# Mutating a minibinder against a Novosphingobium DUF1971 protein

The target is a DUF1971 domain-containing protein from an unclassified Novosphingobium, possibly just one domain of it.

Target sequence: MAEPYKTTSVWTSDRLPAGIRSAHSTKAGTWGLLNVLEGEVLLVFEDGSGNVRVTPGNPGLIPPEVLHHVEPAAGAKMQVEFYHENPLA

The site spans strands, loops and a short helical stretch, and faces a helical minibinder of 91 residues.

Starting binder sequence: DNFFNLSEDMFVDVMELLEKEARKHPGVKSKKELRKILYNFLPDALAEVASKHYGKKLSKKEKKEGRREFMRKHGKDLDSIVDIEFEKMNN

Structure prediction before any mutation:
């Protein structure tokens, strides 16, 4: 069972870093897990593979090096965990 | 490769270092003063992140170049940290 090596502060929709709202990726070997604590956040993959609606209890997996951004709904609260392996494997 | 093109995980590390540094200055009298403190700290933050993620020791020139790149791409986020942390300290 994987444990995250880093967990972000809780971000609200109105205080989300601009660097997270724009297209970005993790480095090689780093997996992200988007946890929505309240509301919902749309996780958008820039390669055209699709969008994921992330809600409480239904985290969004971010594979290494995949360009993405997030679009939080008003009032959403989120937090990202970073892993050195697939946390859902 | 351009080391200063921060990955998401590296960017988050820099943001956290900036937040922690801000909290060391509870006596700061203005947002402008706090911004100057964080701007001056940014080379050290970038050096720590480079060491952590790549095992690389940045030269003085690389630290200054890294700060310039960070401000160009992420200056809004430094400003947001200043706003948030200053308001917390004056609450």

Nothing here is measured in a lab: structures and outcomes alike are computed predictions. Each variant is made from, and compared with, the best design so far, called the incumbent.

## 1. E8Y/F11Y

In binder helix 1, Glu8 touches target Ile20, His24, Thr26 and Phe82 and hydrogen-bonds to His24 and His68. Binder Phe11 rests on target Pro17, Gly19 and Ile20. What happens to binding with E8Y/F11Y?

Result: Predicted binding deteriorates. The binder has no reliable placement, and neither tyrosine can be blamed individually.

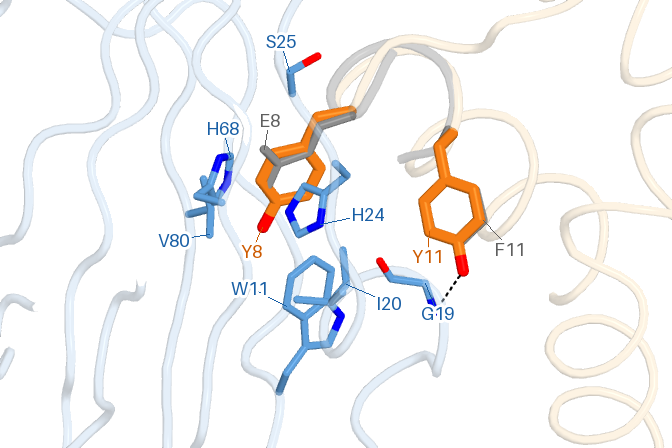
E8Y/F11Y, with old side chains gray, new ones orange and target residues, including Ile20, His24 and His68, blue. Here and below, any dashes link polar atoms that lie close in one sampled model; the discussion ignores those that don't recur across predictions.

## 2. R72E

Arg72, in binder helix 3, has no consistent target contact. Would R72E strengthen the binder's grip?

Result: No, predicted binding stays roughly where it was, and the mutation is not kept. Glu72 also finds no partner, which probably explains the tolerance, although binder Met15 loses touch with target Pro17.

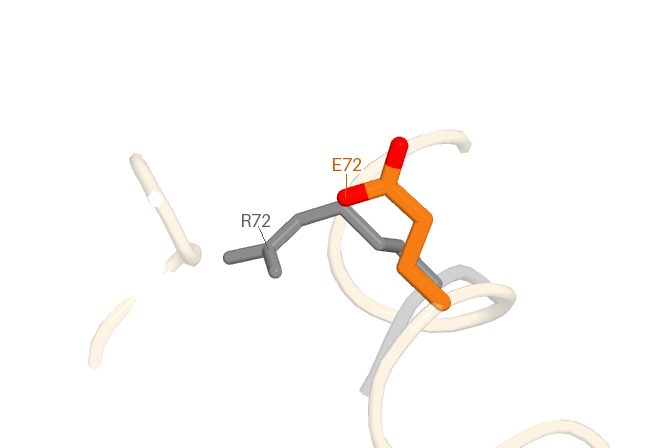
R72E, with no target residue near enough to draw.

## 3. E8M

Binder Glu8 hydrogen-bonds to target histidines but also lies against the target's nonpolar Ile20 and Phe82. How should E8M rank against the incumbent?

Result: Above it in predicted binding, so E8M is carried forward. Met8 gives up the histidine hydrogen bonds, keeps the packing and a backbone hydrogen bond with target Ser25, and reaches target Val80. This pocket seems to suit a flexible, nonpolar side chain.

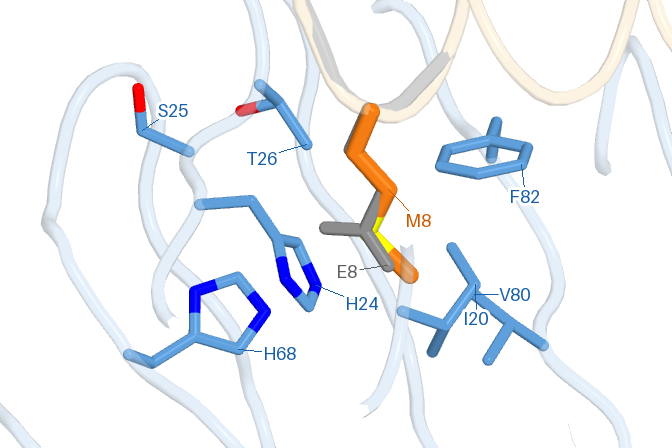
E8M among target Ile20, His24, Val80 and Phe82.

## 4. M8D

Binder Met8 nestles among target Ile20, His24, Thr26, Val80 and Phe82. Will the target be bound less tightly after M8D?

Result: Yes, far less tightly in the prediction. No dependable binding geometry emerges; aspartate is plausibly too short and too costly to bury here.

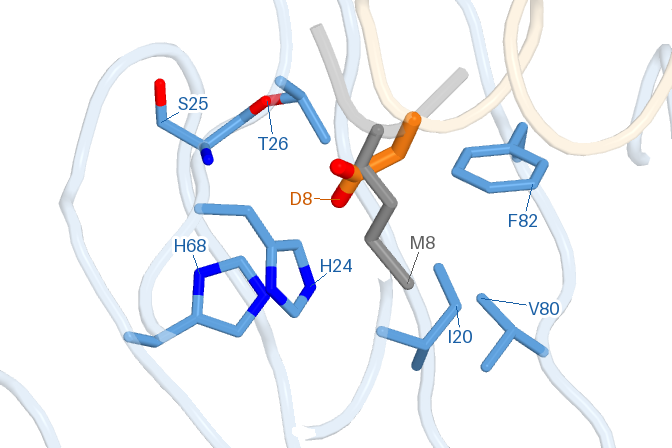
M8D with target Ile20, His24, Val80 and Phe82.

## 5. D9E

Asp9, in binder helix 1, forms a salt bridge with target Lys27, hydrogen-bonds to its backbone and touches target Thr30 and Phe82. What is the expected binding outcome of D9E?

Result: Predicted binding is greatly improved, and the incumbent becomes E8M/D9E. Glu9 loses the salt bridge but adds a hydrogen bond to target Thr30 and packing against Thr26 and Lys27. The extra methylene likely gives a better fit. Elsewhere, binder Ser7 leaves target Lys27, and binder Lys52 no longer sits near the like-charged target Lys6.

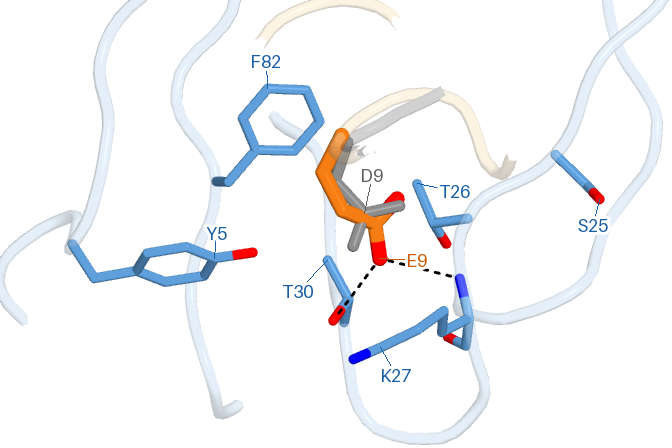
D9E beside target Thr26, Lys27, Thr30 and Phe82.

## 6. E16R

Glu16, in binder helix 1, forms a salt bridge with target Lys6. Does E16R strengthen or weaken the complex?

Result: It greatly weakens the modelled complex. Arg16 hydrogen-bonds to the backbone of target Thr7 and touches Thr8, apparently a poor trade for the charge pair. Target Lys6 also exchanges contact with binder Val12 for binder Glu9, and binder Lys52 is close to it again.

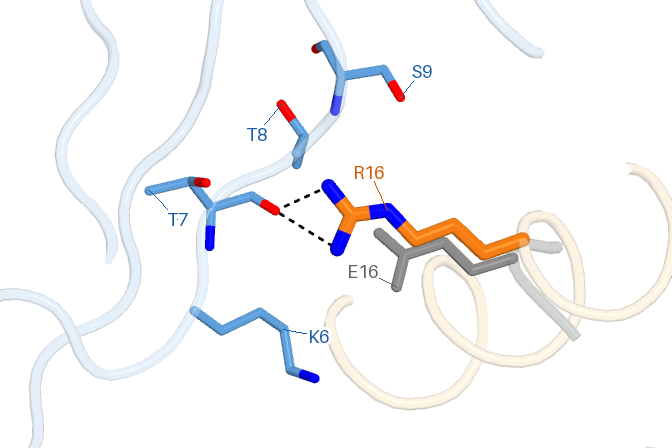
E16R near target Lys6, Thr7 and Thr8.

## 7. M15I

Met15, in binder helix 1, leans on target Pro17. What happens to binding with M15I?

Result: Predicted binding stays about level, and Met15 is retained. Ile15 makes no lasting contact, suggesting that methionine's touch on the proline contributes little.

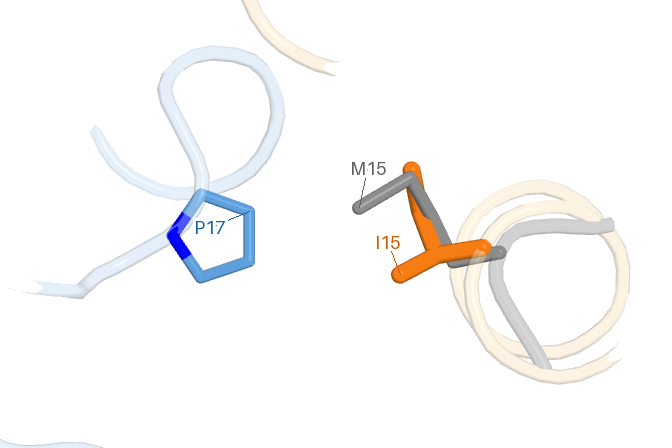
M15I beside target Pro17.

## 8. D77L

Asp77, in binder helix 3, touches target Pro17 and Ala18 and hydrogen-bonds to the backbone of Ala18 and Gly19. Would D77L strengthen the grip?

Result: No, the predicted grip is far weaker, and the binder's position becomes uncertain. Aspartate probably caps exposed backbone amides at the start of the target helix, which leucine cannot do.

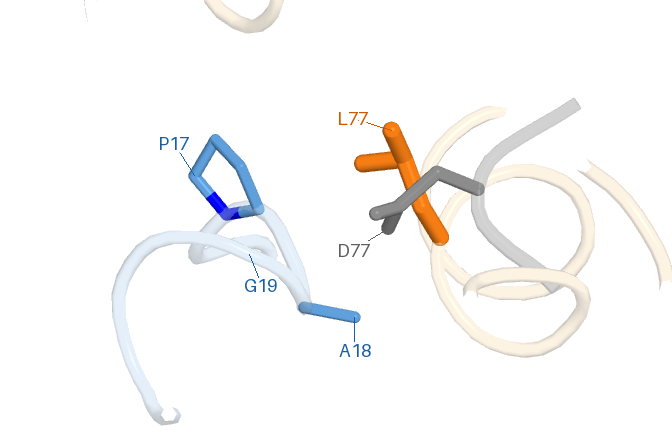
D77L with target Pro17, Ala18 and Gly19.

## 9. E9R

Binder Glu9 hydrogen-bonds to target Thr30 and the Lys27 backbone. How should E9R rank against the incumbent?

Result: Far below it in predicted binding. There is no trustworthy arrangement to inspect, but a long, positive side chain likely fits poorly beside target Lys27.

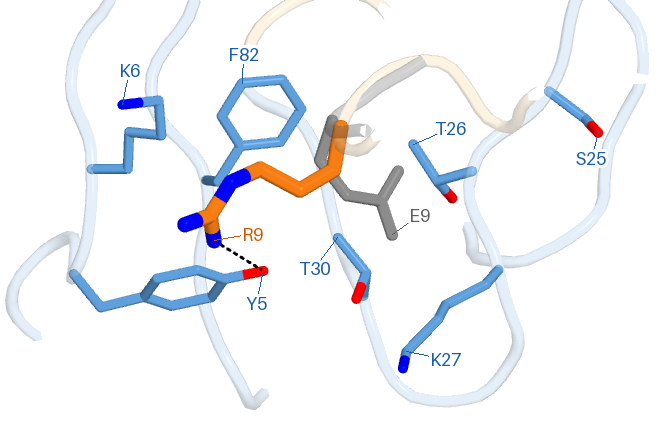
E9R near target Lys6, Lys27 and Thr30.

## 10. E9D/I84E

Binder Glu9 lies against target Thr26, Lys27, Thr30 and Phe82, while Ile84, in binder helix 3, has no regular partner. Will the target be bound less tightly after E9D/I84E?

Result: Yes, much less tightly, as computed. Asp9 regains the salt bridge with target Lys27 but loses the Thr30 hydrogen bond and some packing, and Glu84 only grazes target Arg15. Undoing the gain of variant 5 could explain the drop, leaving the share of I84E unknown.

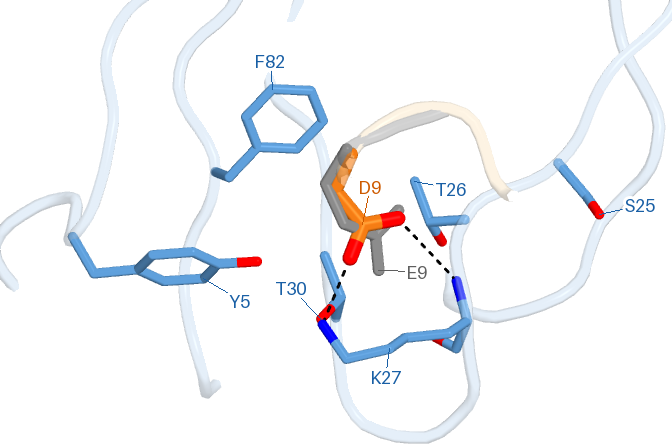
E9D with target Thr26, Lys27 and Thr30.

## 11. M8D/H74Y

Binder Met8 reaches target Ile20 and Val80, while His74, in binder helix 3, just brushes target Gly19. What is the expected outcome of M8D/H74Y?

Result: Predicted binding is severely impaired. Asp8 hydrogen-bonds to target His24 and His68 but misses Ile20 and Val80, while Tyr74 settles against target Gly19. Given variant 4, the aspartate is the likelier cause, with polar bonds apparently unable to replace nonpolar packing.

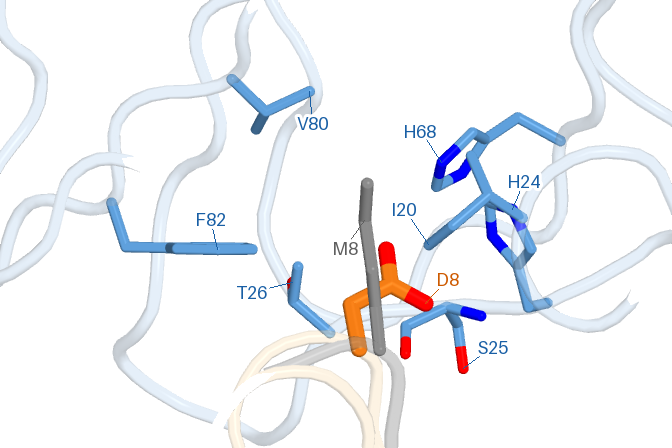
M8D among target Ile20, His24, His68 and Val80.

## 12. F11V

Binder Phe11 covers target Pro17, Gly19 and Ile20. Does F11V strengthen or weaken the complex?

Result: It sharply weakens the predicted complex. Val11 holds no stable contact, so being nonpolar seems insufficient without the ring's reach.

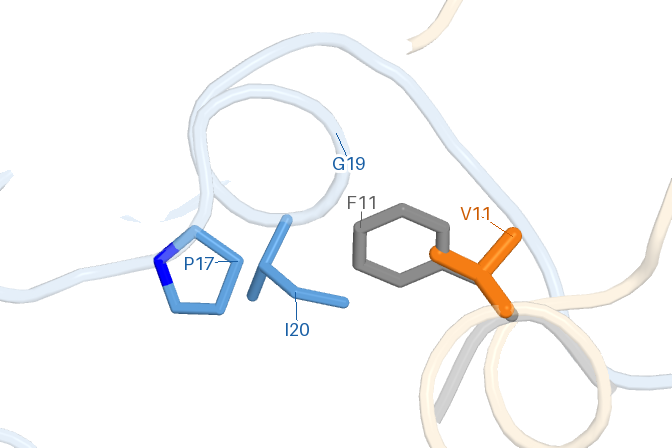
F11V with target Pro17, Gly19 and Ile20.

## 13. E9D/M10E

Binder Glu9 bonds to target Thr30 and the Lys27 backbone, while its helix neighbor Met10 skims that lysine. What happens to binding with E9D/M10E?

Result: Predicted binding deteriorates. Glu10 forms a salt bridge with target Lys27, while Asp9 leaves target Thr26, Lys27 and Thr30, hydrogen-bonding to Tyr5 and still touching Phe82. Shortening residue 9 probably hurts again, though M10E is not tested alone.

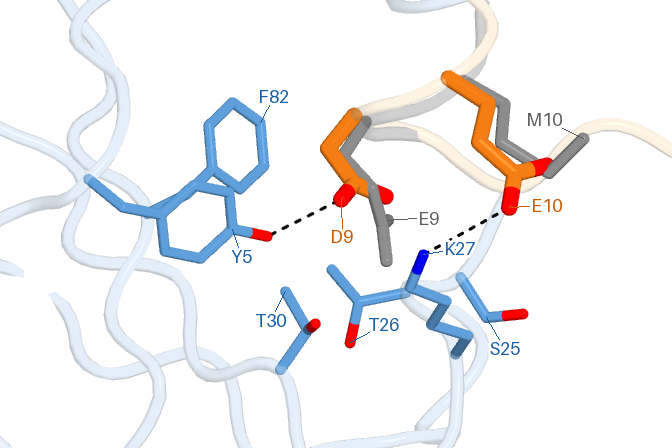
E9D/M10E near target Tyr5, Lys27 and Phe82.

## 14. E16I

Binder Glu16 pairs its charge with target Lys6. Would E16I strengthen the grip?

Result: No, the modelled grip is much weaker. Ile16 has no steady partner, and target Lys6 loses contact with binder Val12 and lies near binder Lys52. Since neutral and positive replacements both fare badly, the lost salt bridge is the likely cause.

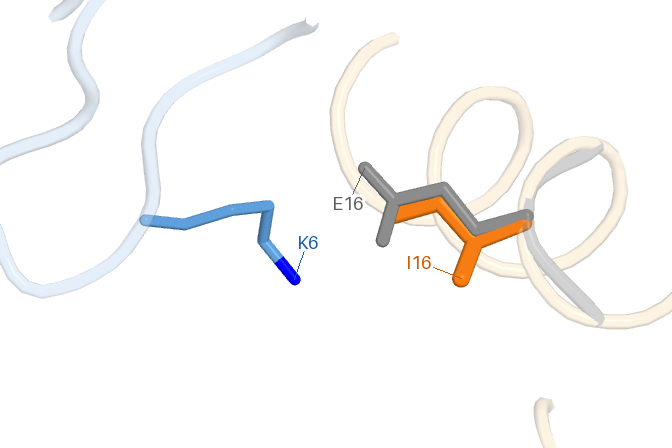
E16I beside target Lys6.

## 15. E16Y/D77W

Binder Glu16 holds target Lys6, and binder Asp77 holds the backbone of target Ala18 and Gly19. How should E16Y/D77W rank against the incumbent?

Result: Far below it in computed binding, with no convincing placement. Losing either acid might suffice, but this pair does not separate their effects.

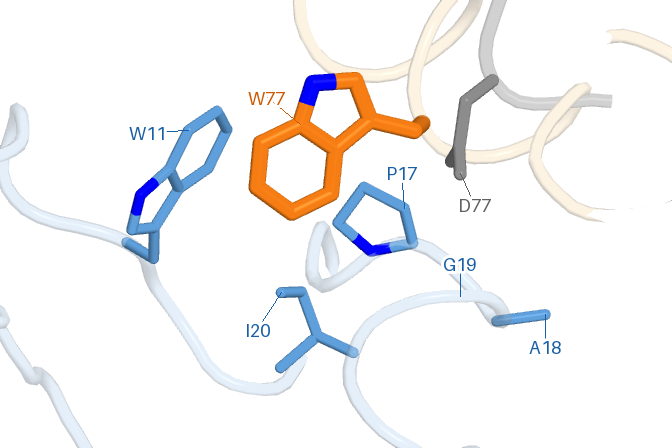
D77W near target Trp11, Pro17, Ala18 and Gly19.

## 16. E9N/Y54L

Binder Glu9 contacts target Thr26, Lys27, Thr30 and Phe82, and Tyr54, in binder helix 2, also rests on that lysine. Will the target be bound less tightly after E9N/Y54L?

Result: Yes, far less tightly by prediction. Asn9 hydrogen-bonds to target Tyr5, Thr30 and the Lys27 backbone but misses Thr26 and Phe82. Leu54 falls out of contact, and binder Ser7 leaves target Thr26. Lost packing from either mutation could be responsible.

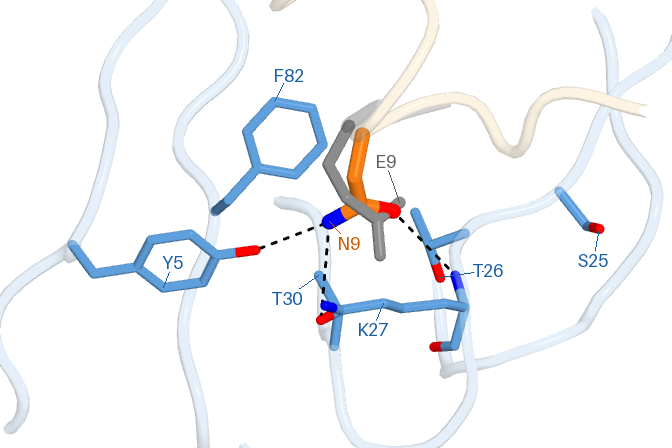
E9N with target Tyr5, Lys27 and Thr30.

## 17. F11I

The ring of binder Phe11 spans target Pro17, Gly19 and Ile20. What is the expected outcome of F11I?

Result: Predicted binding is heavily impaired. Ile11 reaches only target Gly19. As with valine, a smaller, branched side chain seems unable to cover this patch.

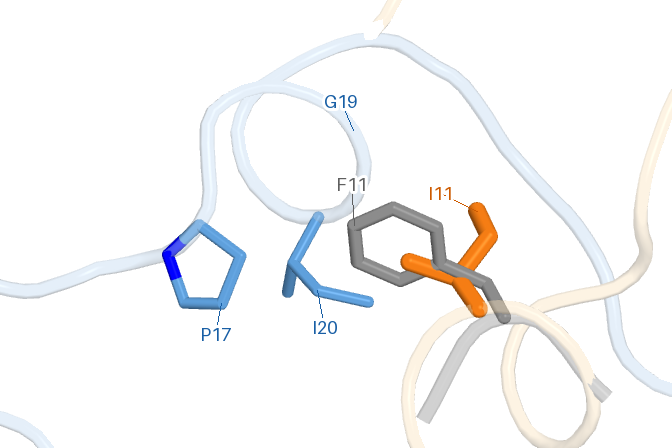
F11I beside target Pro17, Gly19 and Ile20.

## 18. D77V

Binder Asp77 hydrogen-bonds to the target backbone at Ala18 and Gly19. Does D77V strengthen or weaken the complex?

Result: It greatly weakens the computed complex and leaves the binding geometry unresolved. Like leucine, valine has no side-chain acceptor, which fits the proposed capping role.

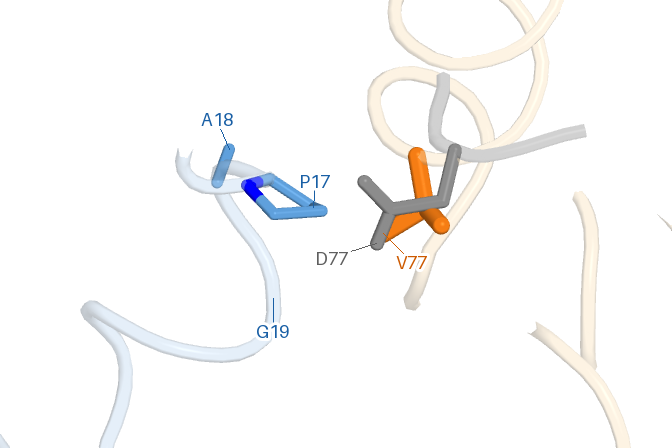
D77V near target Pro17, Ala18 and Gly19.

## 19. M15Y/I84Y

Binder Met15 touches target Pro17, while binder Ile84 makes no persistent contact. What happens to binding with M15Y/I84Y?

Result: Predicted binding improves, and both mutations are kept. Tyr15 stays on target Pro17, and Tyr84 lies against target Arg15. The rings plausibly broaden the interface, though neither can be credited alone.

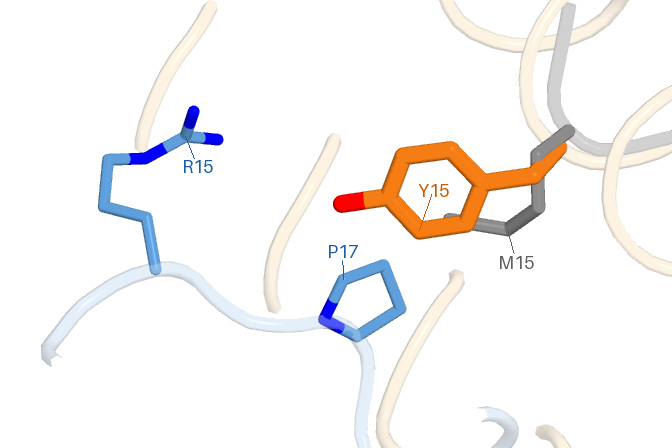
M15Y with target Arg15 and Pro17.

## The resulting design

The best design overall is E8M/D9E/M15Y/I84Y. It has a confidently modelled interface and is predicted to bind far better than the start.

Final binder sequence: DNFFNLSMEMFVDVYELLEKEARKHPGVKSKKELRKILYNFLPDALAEVASKHYGKKLSKKEKKEGRREFMRKHGKDLDSIVDYEFEKMNN

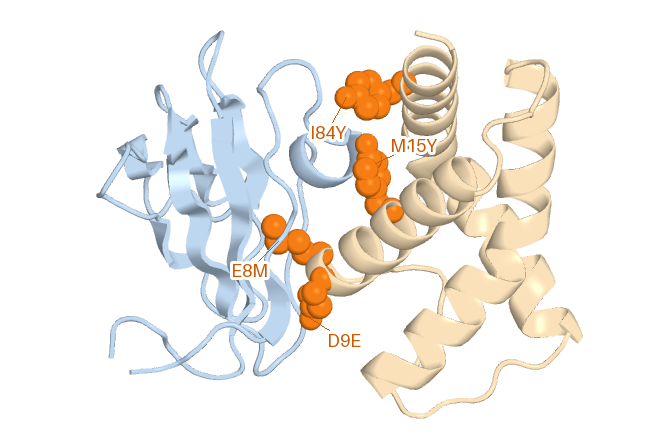
The whole final complex, with the target pale blue, the binder pale orange and side chains that differ from the start as orange spheres.

## What this target wants

The predictions favor an interface carried by binder helix 1. Position 8 does best with flexible, nonpolar methionine reaching target Ile20 and Val80. Position 9 favors glutamate, long enough to pack on target Thr26 while bonding to Thr30. Position 11 favors phenylalanine over the patch around target Pro17, and position 16 an acid facing target Lys6. Binder Val12 and Asp13 also contact that lysine, but are untested.

In binder helix 3, the predictions favor Asp77 against the backbone of target Ala18 and Gly19. Tyrosines at binder positions 15 and 84 help when introduced together.

The changes predicted to be worth avoiding in the binder are aspartate at 8, a shorter or positive side chain at 9, small branched residues at 11, and loss of the acid at 16 or 77.